Scientist: The target is a putative pterin-4-alpha-carbinolamine dehydratase from Halobacteria: MSDRLTDDEIQAQLPAAWDRDGDEIVRTFEFESYLEGVGFASAAGGLAEEAFHHPEMTIGWREVEVRLTTHDAGGITQKDIDLAERFDELAE

The starting nanobody, numbered sequentially along its chain, is: QVQLQESGGGLVQAGGSLRLSCAASGSDVSRKIMGWYRQAPGKQREFVAISIGGITVSAGSVKGRFTISRDNAKNTVYLQMNSLEPEDTAVYYCNVKMNGEYYWGQGTQVTVSA

Modelled complex:
């Protein structure tokens, strides 16, 4: 169980392509096709289950919006940052 | 920069099979998103299949007939095409997503005759 990160810690660690939206971090991933996005969401789900830490994902037209927060902590923790980095690697 | 070369296309009769290869050079693609797309004359390029993180997805029109697979030791991705139909006639392209950009091969022609 990770403690909630401070605003300064989040600013320092947030990966470049991610934004903060209140108590969540968010990134919209872009793809060549709709089904590539579905495949990404499926693979990201596998990583999430492995980490036992689950995002909200919205699959749109050639985009997947991924939102992360830690409900037990009431905000953003290191788990959110670490998983965001893994999702970035998956889509790079 | 990564370079992709498709091969294995050709002329085949309806009901037949082909296996396409996409050999990557210049970069290791084993952990990257790789896909197959096709373009018939006068049509937009369309999705065929992808491989990402151990997951594969295929277009509904080829599901059950086409299978994407990888050989990481050869830095190569394949498209096994079974039960081919004339409607599958197209130039088939592979691509890879690297650093936020898509790199494409030059394509290989598949022609399915009745």
């Amino acid at each position: 169980m990770s403690d909630r990160l401070t605003d300064d810690e989040i600013q320092a660690q947030l990966p470049a392509a991610w934004d903060r939206d209140g108590d969540e971090i968010v990134r919209t991933f872009e793809f060549e096709s709709y089904l590539e996005g579905v495949g990404f969401a499926s693979a990201a789900g596998g990583l999430a289950e492995e980490a036992f830490h689950h995002p909200e994902m919205t699959i749109g037209w050639r985009e997947v919006e991924v939102r992360l927060t830690t409900h037990d902590a009431g905000g953003i923790t290191q788990k959110d940052i670490d998983l965001a980095e893994r999702f970035d690697e998956l889509a790079e | 920069q990564v370079q992709l070369q498709e091969s294995g296309g050709g002329l085949v009769q309806a009901g037949g099979s082909l296996r396409l290869s996409c050999a990557a050079s210049g970069s290791d693609v084993s952990r990257k998103i790789m896909g197959w797309y096709r373009q018939a004359p006068g049509k937009q390029r369309e999705f065929v299949a992808i491989s990402i993180g151990g997951i594969t997805v295929s277009a509904g029109s080829v599901k059950g007939r086409f299978t994407i697979s990888r050989d990481n030791a050869k830095n190569t991705v394949y498209l096994q095409m079974n039960s081919l139909e004339p409607e599958d006639t197209a130039v088939y392209y592979c691509n890879v997503k690297m650093n936020g950009e898509y790199y494409w091969g030059q394509g290989t022609q598949v022609t399915v005759s009745a």

Colleague: All structures and binding outcomes here are computed, with no experimental support.

Scientist: What does I33P/I50F/V57A/M98F do to the nanobody?

Colleague: It gives a large predicted loss, with no reliable binding pose. In the parent, I33 and I50 lie against target E36, and V57 against target L35. Proline's rigidity, phenylalanine's bulk or alanine's short reach could each disturb that fit.

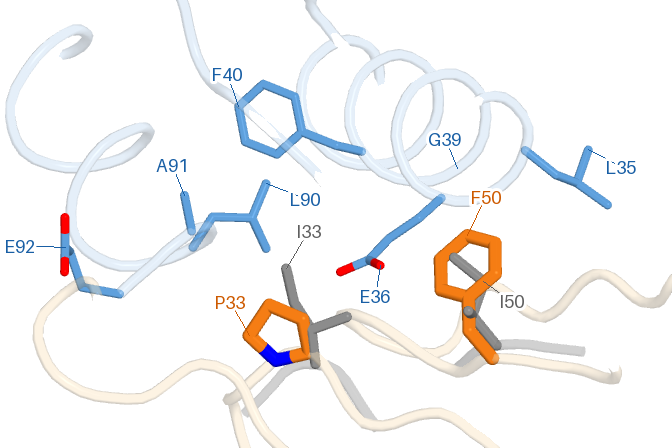
I50F and I33P near target L35, E36 and F40, with old side chains gray, new ones orange and target residues blue. In every panel, a dashed line is a polar contact in that particular model; the description keeps to bonds found in a majority of the models.

Scientist: And I55V/K97L/N99R/E101R?

Colleague: That ranks far lower, and its placement is uncertain. The parent's K97, in CDR3, hydrogen-bonds to the backbone of target E30, which leucine's side chain cannot do. That may contribute, though no substitution is isolated.

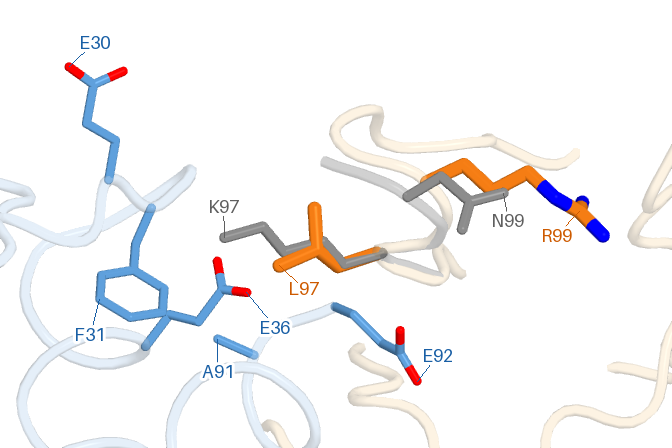
K97L and N99R overlaid on the parent's pose, near target E30 and E92.

Scientist: What about I50K/I52E in CDR2?

Colleague: It is predicted to bind far more weakly, with no dependable pose. Binder I52 rests on target G39, F40, A43 and L90, a nonpolar patch where burying glutamate is probably costly. Any attraction between the new K50 and target E36 appears insufficient to compensate.

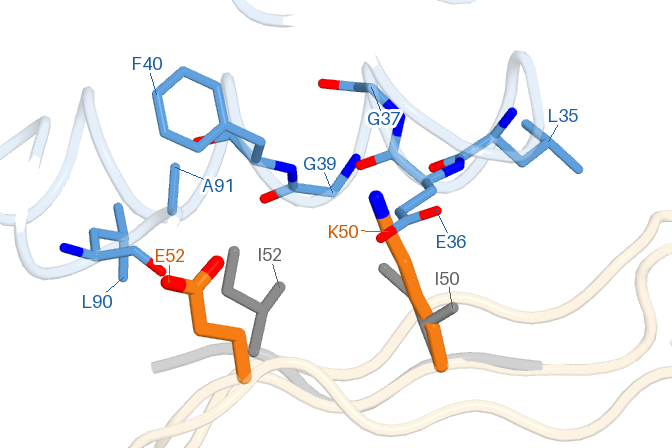
I50K/I52E overlaid on the parent's pose, near target E36, F40 and L90.

Scientist: How does K97E/N99P/G100A/Y102G fare?

Colleague: A large predicted loss, without a settled pose. Glycine removes the binder's Y102 ring, which contacts target F31, E32 and E36. K97E also puts negative charge near an acidic surface, plausibly causing repulsion.

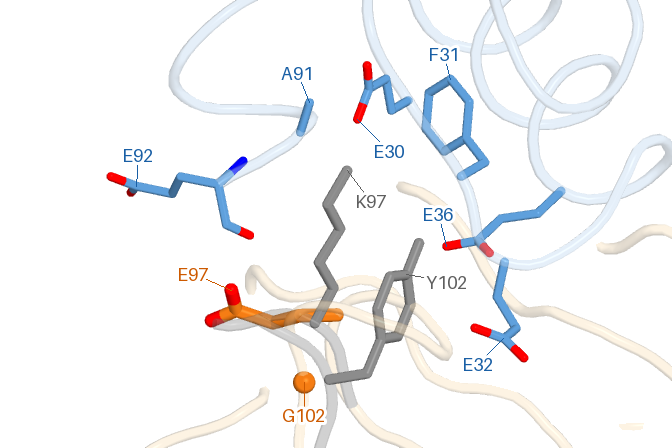
Y102G and K97E overlaid on the parent's pose, near target E30, E32 and E36.

Scientist: Next is A59I/M98L.

Colleague: It ranks far lower, and no convincing complex forms. Binder A59 only grazes target L35, as M98 does target E92, so the contacts don't explain this.

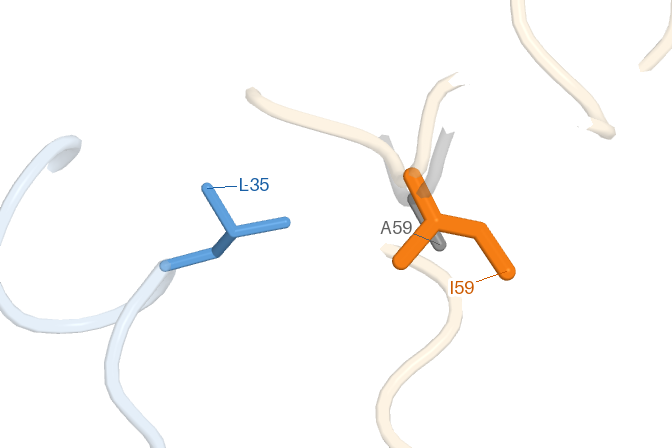
A59I beside target L35.

Scientist: What happens with R31N/I33L in CDR1?

Colleague: Binding is predicted to weaken. Binder position 31 has no stable contact either way. L33 keeps target E36 and adds F31, but binder I52 loses target A43, so a shift in packing may be responsible.

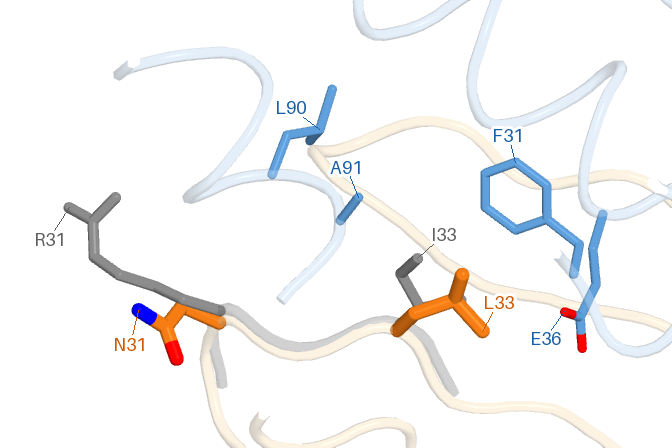
R31N/I33L near target F31, E36 and L90.

Scientist: And I33V/I52T/V57I/G100D?

Colleague: The predicted loss is large, and the pose unresolved. Threonine offers the nonpolar patch less than binder I52 does, while D100 adds an acid near target E92. Either could hurt.

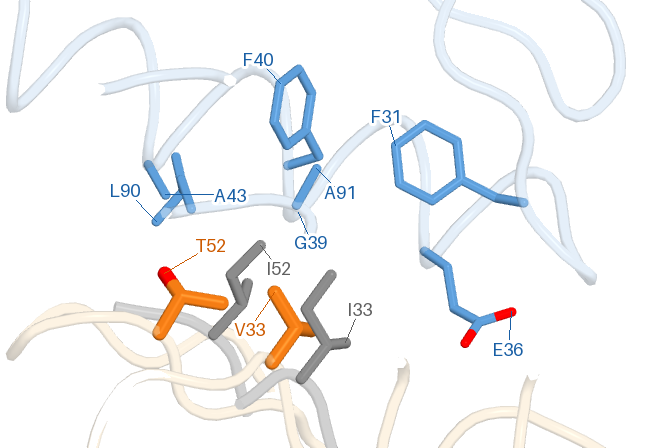
I52T and I33V near target E36, F40 and L90.

Scientist: What does G53L do alone?

Colleague: It ranks lower. Leucine settles against target L90, which glycine only brushes, but neighboring binder I52 loses target G39 and F40. Binder K32 also trades its salt bridge with target E92 for a backbone hydrogen bond. In this parent, the added packing apparently doesn't repay those changes.

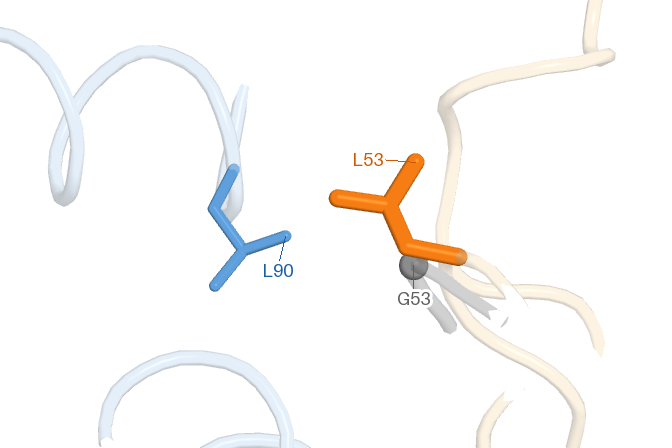
G53L beside target L90.

Scientist: How about G53Y/N99Y/G100V/Y102F?

Colleague: It is predicted to bind much more weakly, with no trustworthy pose. Phenylalanine lacks the hydroxyl that likely links binder Y102 to target E36. The other substitutions add bulk near target L90 and E92, so the cause is unclear.

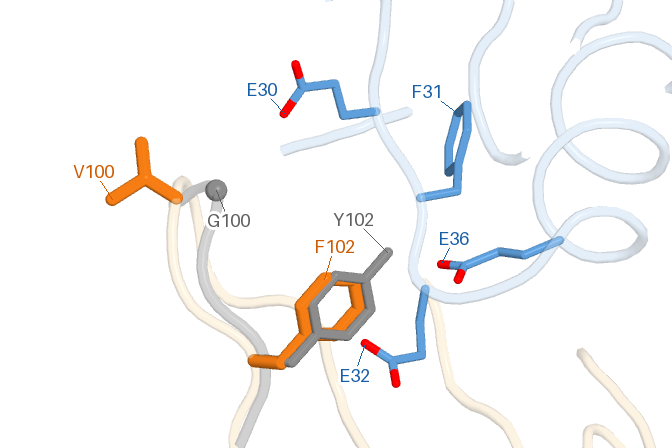
Y102F and G100V overlaid on the parent's pose, near target E32 and E36.

Scientist: And I33M/I55V/N99R/Y102K?

Colleague: A predicted gain, and this becomes the parent. Binder K102 replaces tyrosine's hydrogen bonds with salt bridges to target E32 and E36, while R99 turns a glancing contact with target E92 into another. M33 still lies on target E36, and V55 on target S42 and A43. Charge pairing plausibly helps, though N99R and I55V also appear in an earlier loss and no substitution can take sole credit.

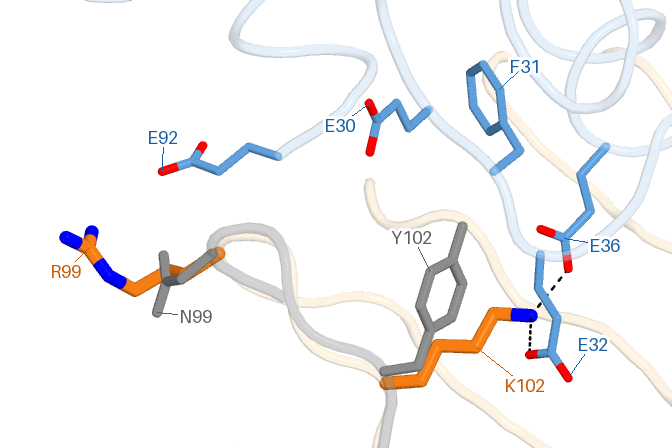
Y102K and N99R near target E32, E36 and E92.

Scientist: From there, what does K97Y/K102Y do?

Colleague: It ranks far lower and has no reliable pose. It removes both lysines, which respectively bond to the target's E30 backbone and pair with its E32 and E36. Losing both positive charges probably suits this acidic region poorly.

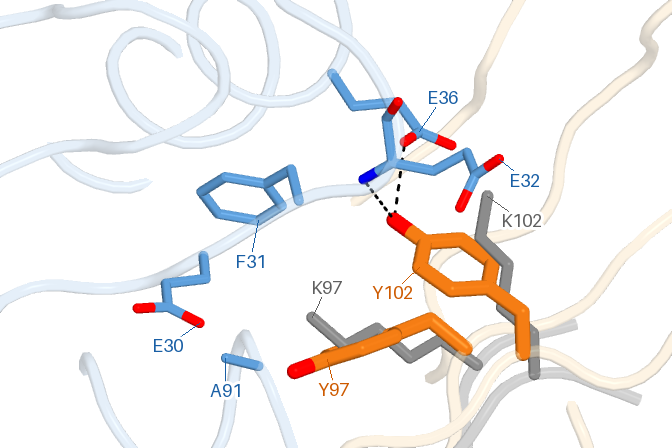
K97Y/K102Y near target E30, E32 and E36.

Scientist: What about G53L/G100N?

Colleague: This pair is predicted to strengthen binding and is carried forward. Binder L53 reaches target L47 and L90, and N100 makes a backbone-to-backbone hydrogen bond with target A91, both replacing marginal glycine contacts. Binder K32 gains bonds to the backbone of target E89 and E92. However, binder I52 loses target G39 and F40, and binder R31 approaches the like-charged target R86. Since G53L alone ranks lower in the starting design, its value seems to depend on the surrounding sequence.

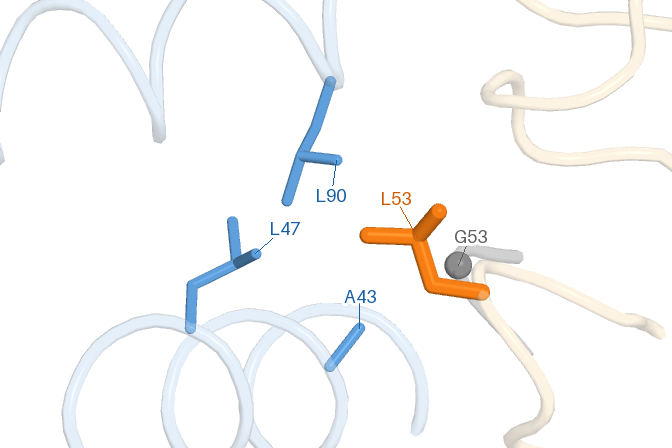
G53L near target A43, L47 and L90.

Scientist: Next is R31V/I50L.

Colleague: That brings a large predicted loss. Valine ends the proximity of like charges at target R86, and binder L50 adds target G39 to its E36 contact. But binder K32 loses both backbone bonds, and framework Y37 stops packing against target E36, which may outweigh those additions.

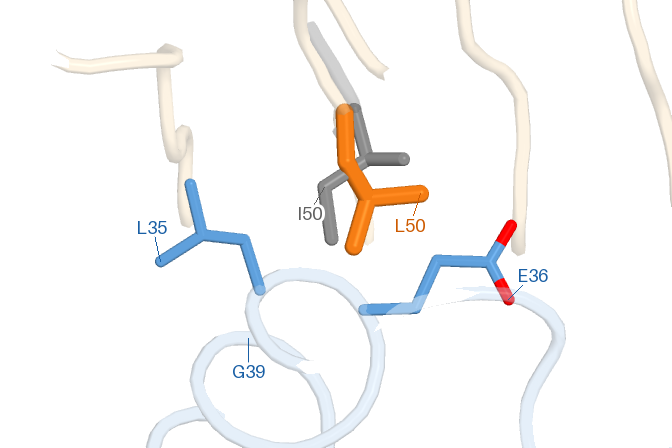
I50L near target L35, E36 and G39.

Scientist: And R31N by itself?

Colleague: It ranks higher and becomes the parent. Asparagine removes the positive charge near target R86 and lightly touches target E89 and L90, while binder N100 gains a hydrogen bond to target R27. Relieved repulsion is a plausible reason, although the R31V/I50L result shows that removing the charge is no guarantee.

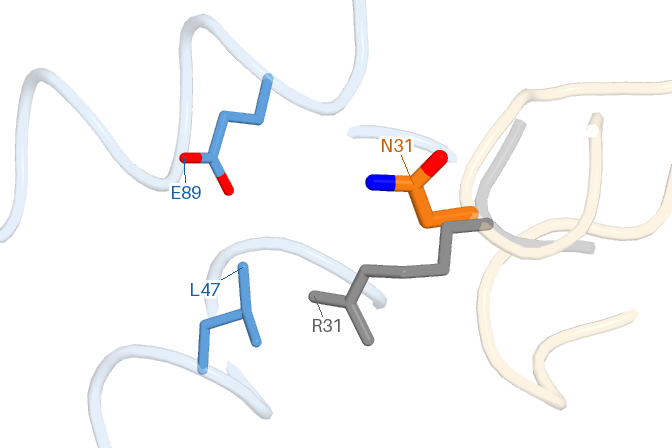
R31N near target L47 and E89.

Scientist: What does V57W do?

Colleague: It is predicted to weaken binding greatly, leaving the pose undetermined. The binder's compact V57 sits against target L35, and tryptophan is probably too large for that space.

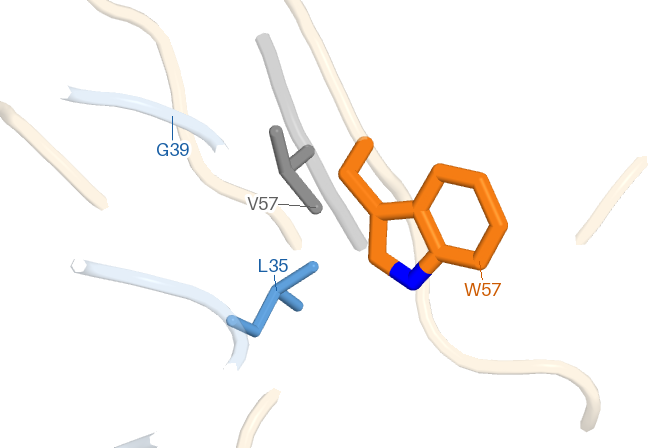
V57W near target L35 and G39.

Scientist: How does I52W/V55A/V57Y/S58Y fare?

Colleague: It ranks far lower, with no credible pose. Large rings replace binder I52, on target A43 and L90, and binder V57 and S58, near target L35. Alanine also shortens the side chain facing target S42 and A43. Crowding and lost packing could both contribute.

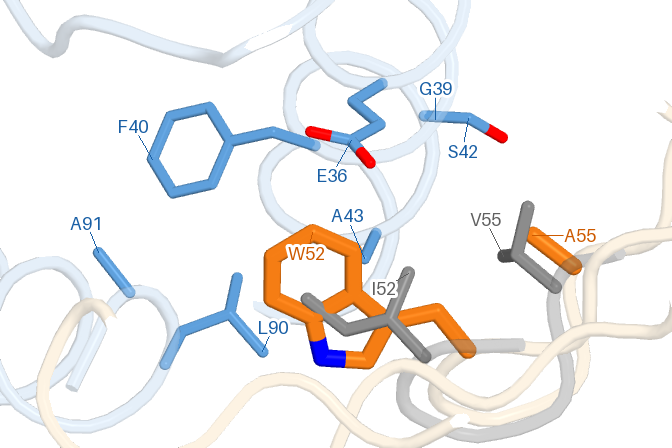
I52W and V55A near target S42, A43 and L90.

Scientist: And L53A/K102H?

Colleague: The result is a large predicted loss. Binder A53 no longer reaches target L47 and only skims L90. Histidine, usually uncharged, touches target E32 and hydrogen-bonds to E36, but forms neither of lysine's salt bridges. Binder I52 regains target G39 and F40, apparently without making up the difference.

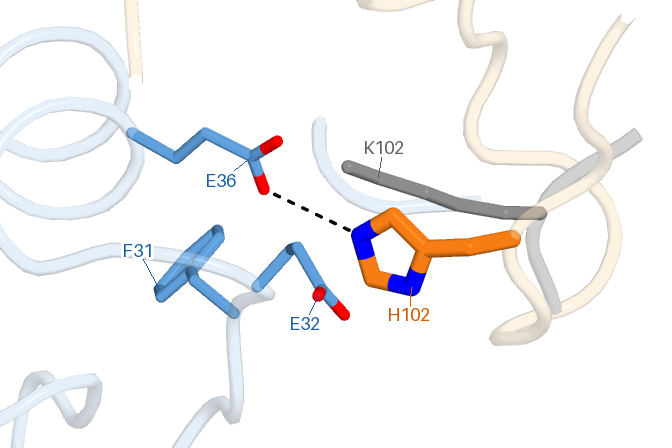
K102H near target F31, E32 and E36.

Scientist: What about N31Y/I52M/V55G/R99K?

Colleague: It is predicted to bind far more weakly, with no clear pose. Glycine removes binder V55's packing on target S42 and A43, and flexible methionine may fit target A43 and L90 less well than isoleucine. The effects of N31Y and R99K can't be separated from these.

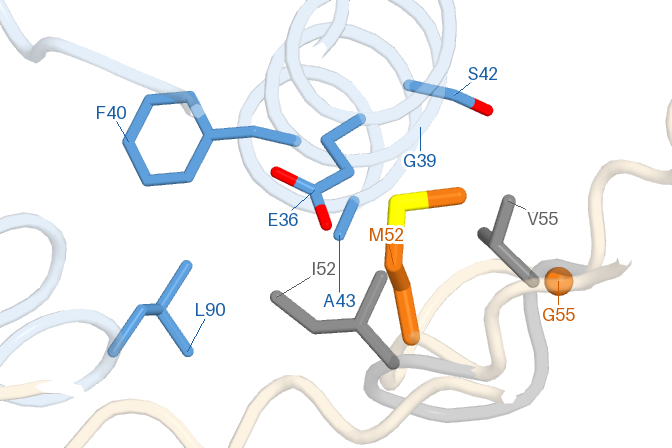
I52M and V55G overlaid on the parent's pose, near target S42, A43 and L90.

Scientist: Which design is best overall?

Colleague: The one carrying R31N/I33M/G53L/I55V/N99R/G100N/Y102K. It ranks far higher than the start and has a confidently predicted interface: QVQLQESGGGLVQAGGSLRLSCAASGSDVSNKMMGWYRQAPGKQREFVAISILGVTVSAGSVKGRFTISRDNAKNTVYLQMNSLEPEDTAVYYCNVKMRNEKYWGQGTQVTVSA

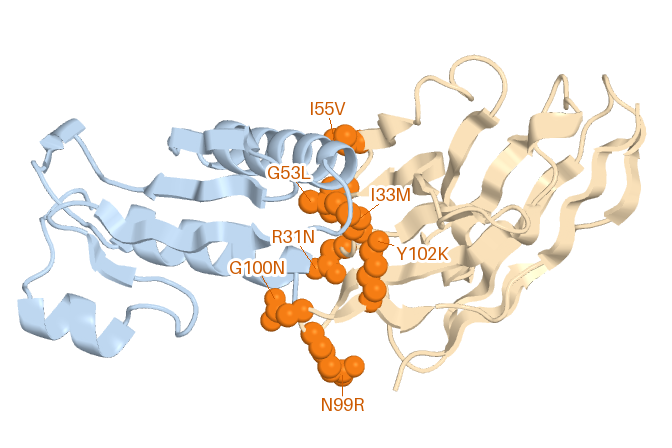
The whole final complex, with the target pale blue, the binder pale orange and side chains that differ from the start as orange spheres.

Scientist: So what does this target want from a binder?

Colleague: The predictions favor positive and hydrogen-bonding side chains around its acidic patch. Binder K102 pairs with target E32 and E36, framework R45 pairs with E32, and Y37 hydrogen-bonds to target S33 and E36. Binder K97 holds the target's E30 backbone. At the target's C-terminal end, binder K32, R99 and N100 bond to the backbone, with N100 also reaching target R27.

Along the target's helices, they favor mostly medium-sized nonpolar side chains. Binder M33, I50 and the aromatic framework F47 cover target E36, and V57 meets L35. Binder I52, L53 and V55 together cover target S42, A43, L47 and L90, though L53 is favored only in combination.

They disfavor positive charge at binder 31, near target R86, and tryptophan at 57. More tentatively, since these come from combined substitutions, they argue against replacing K97 or I52, removing the charge at 102, or shrinking 55 below valine.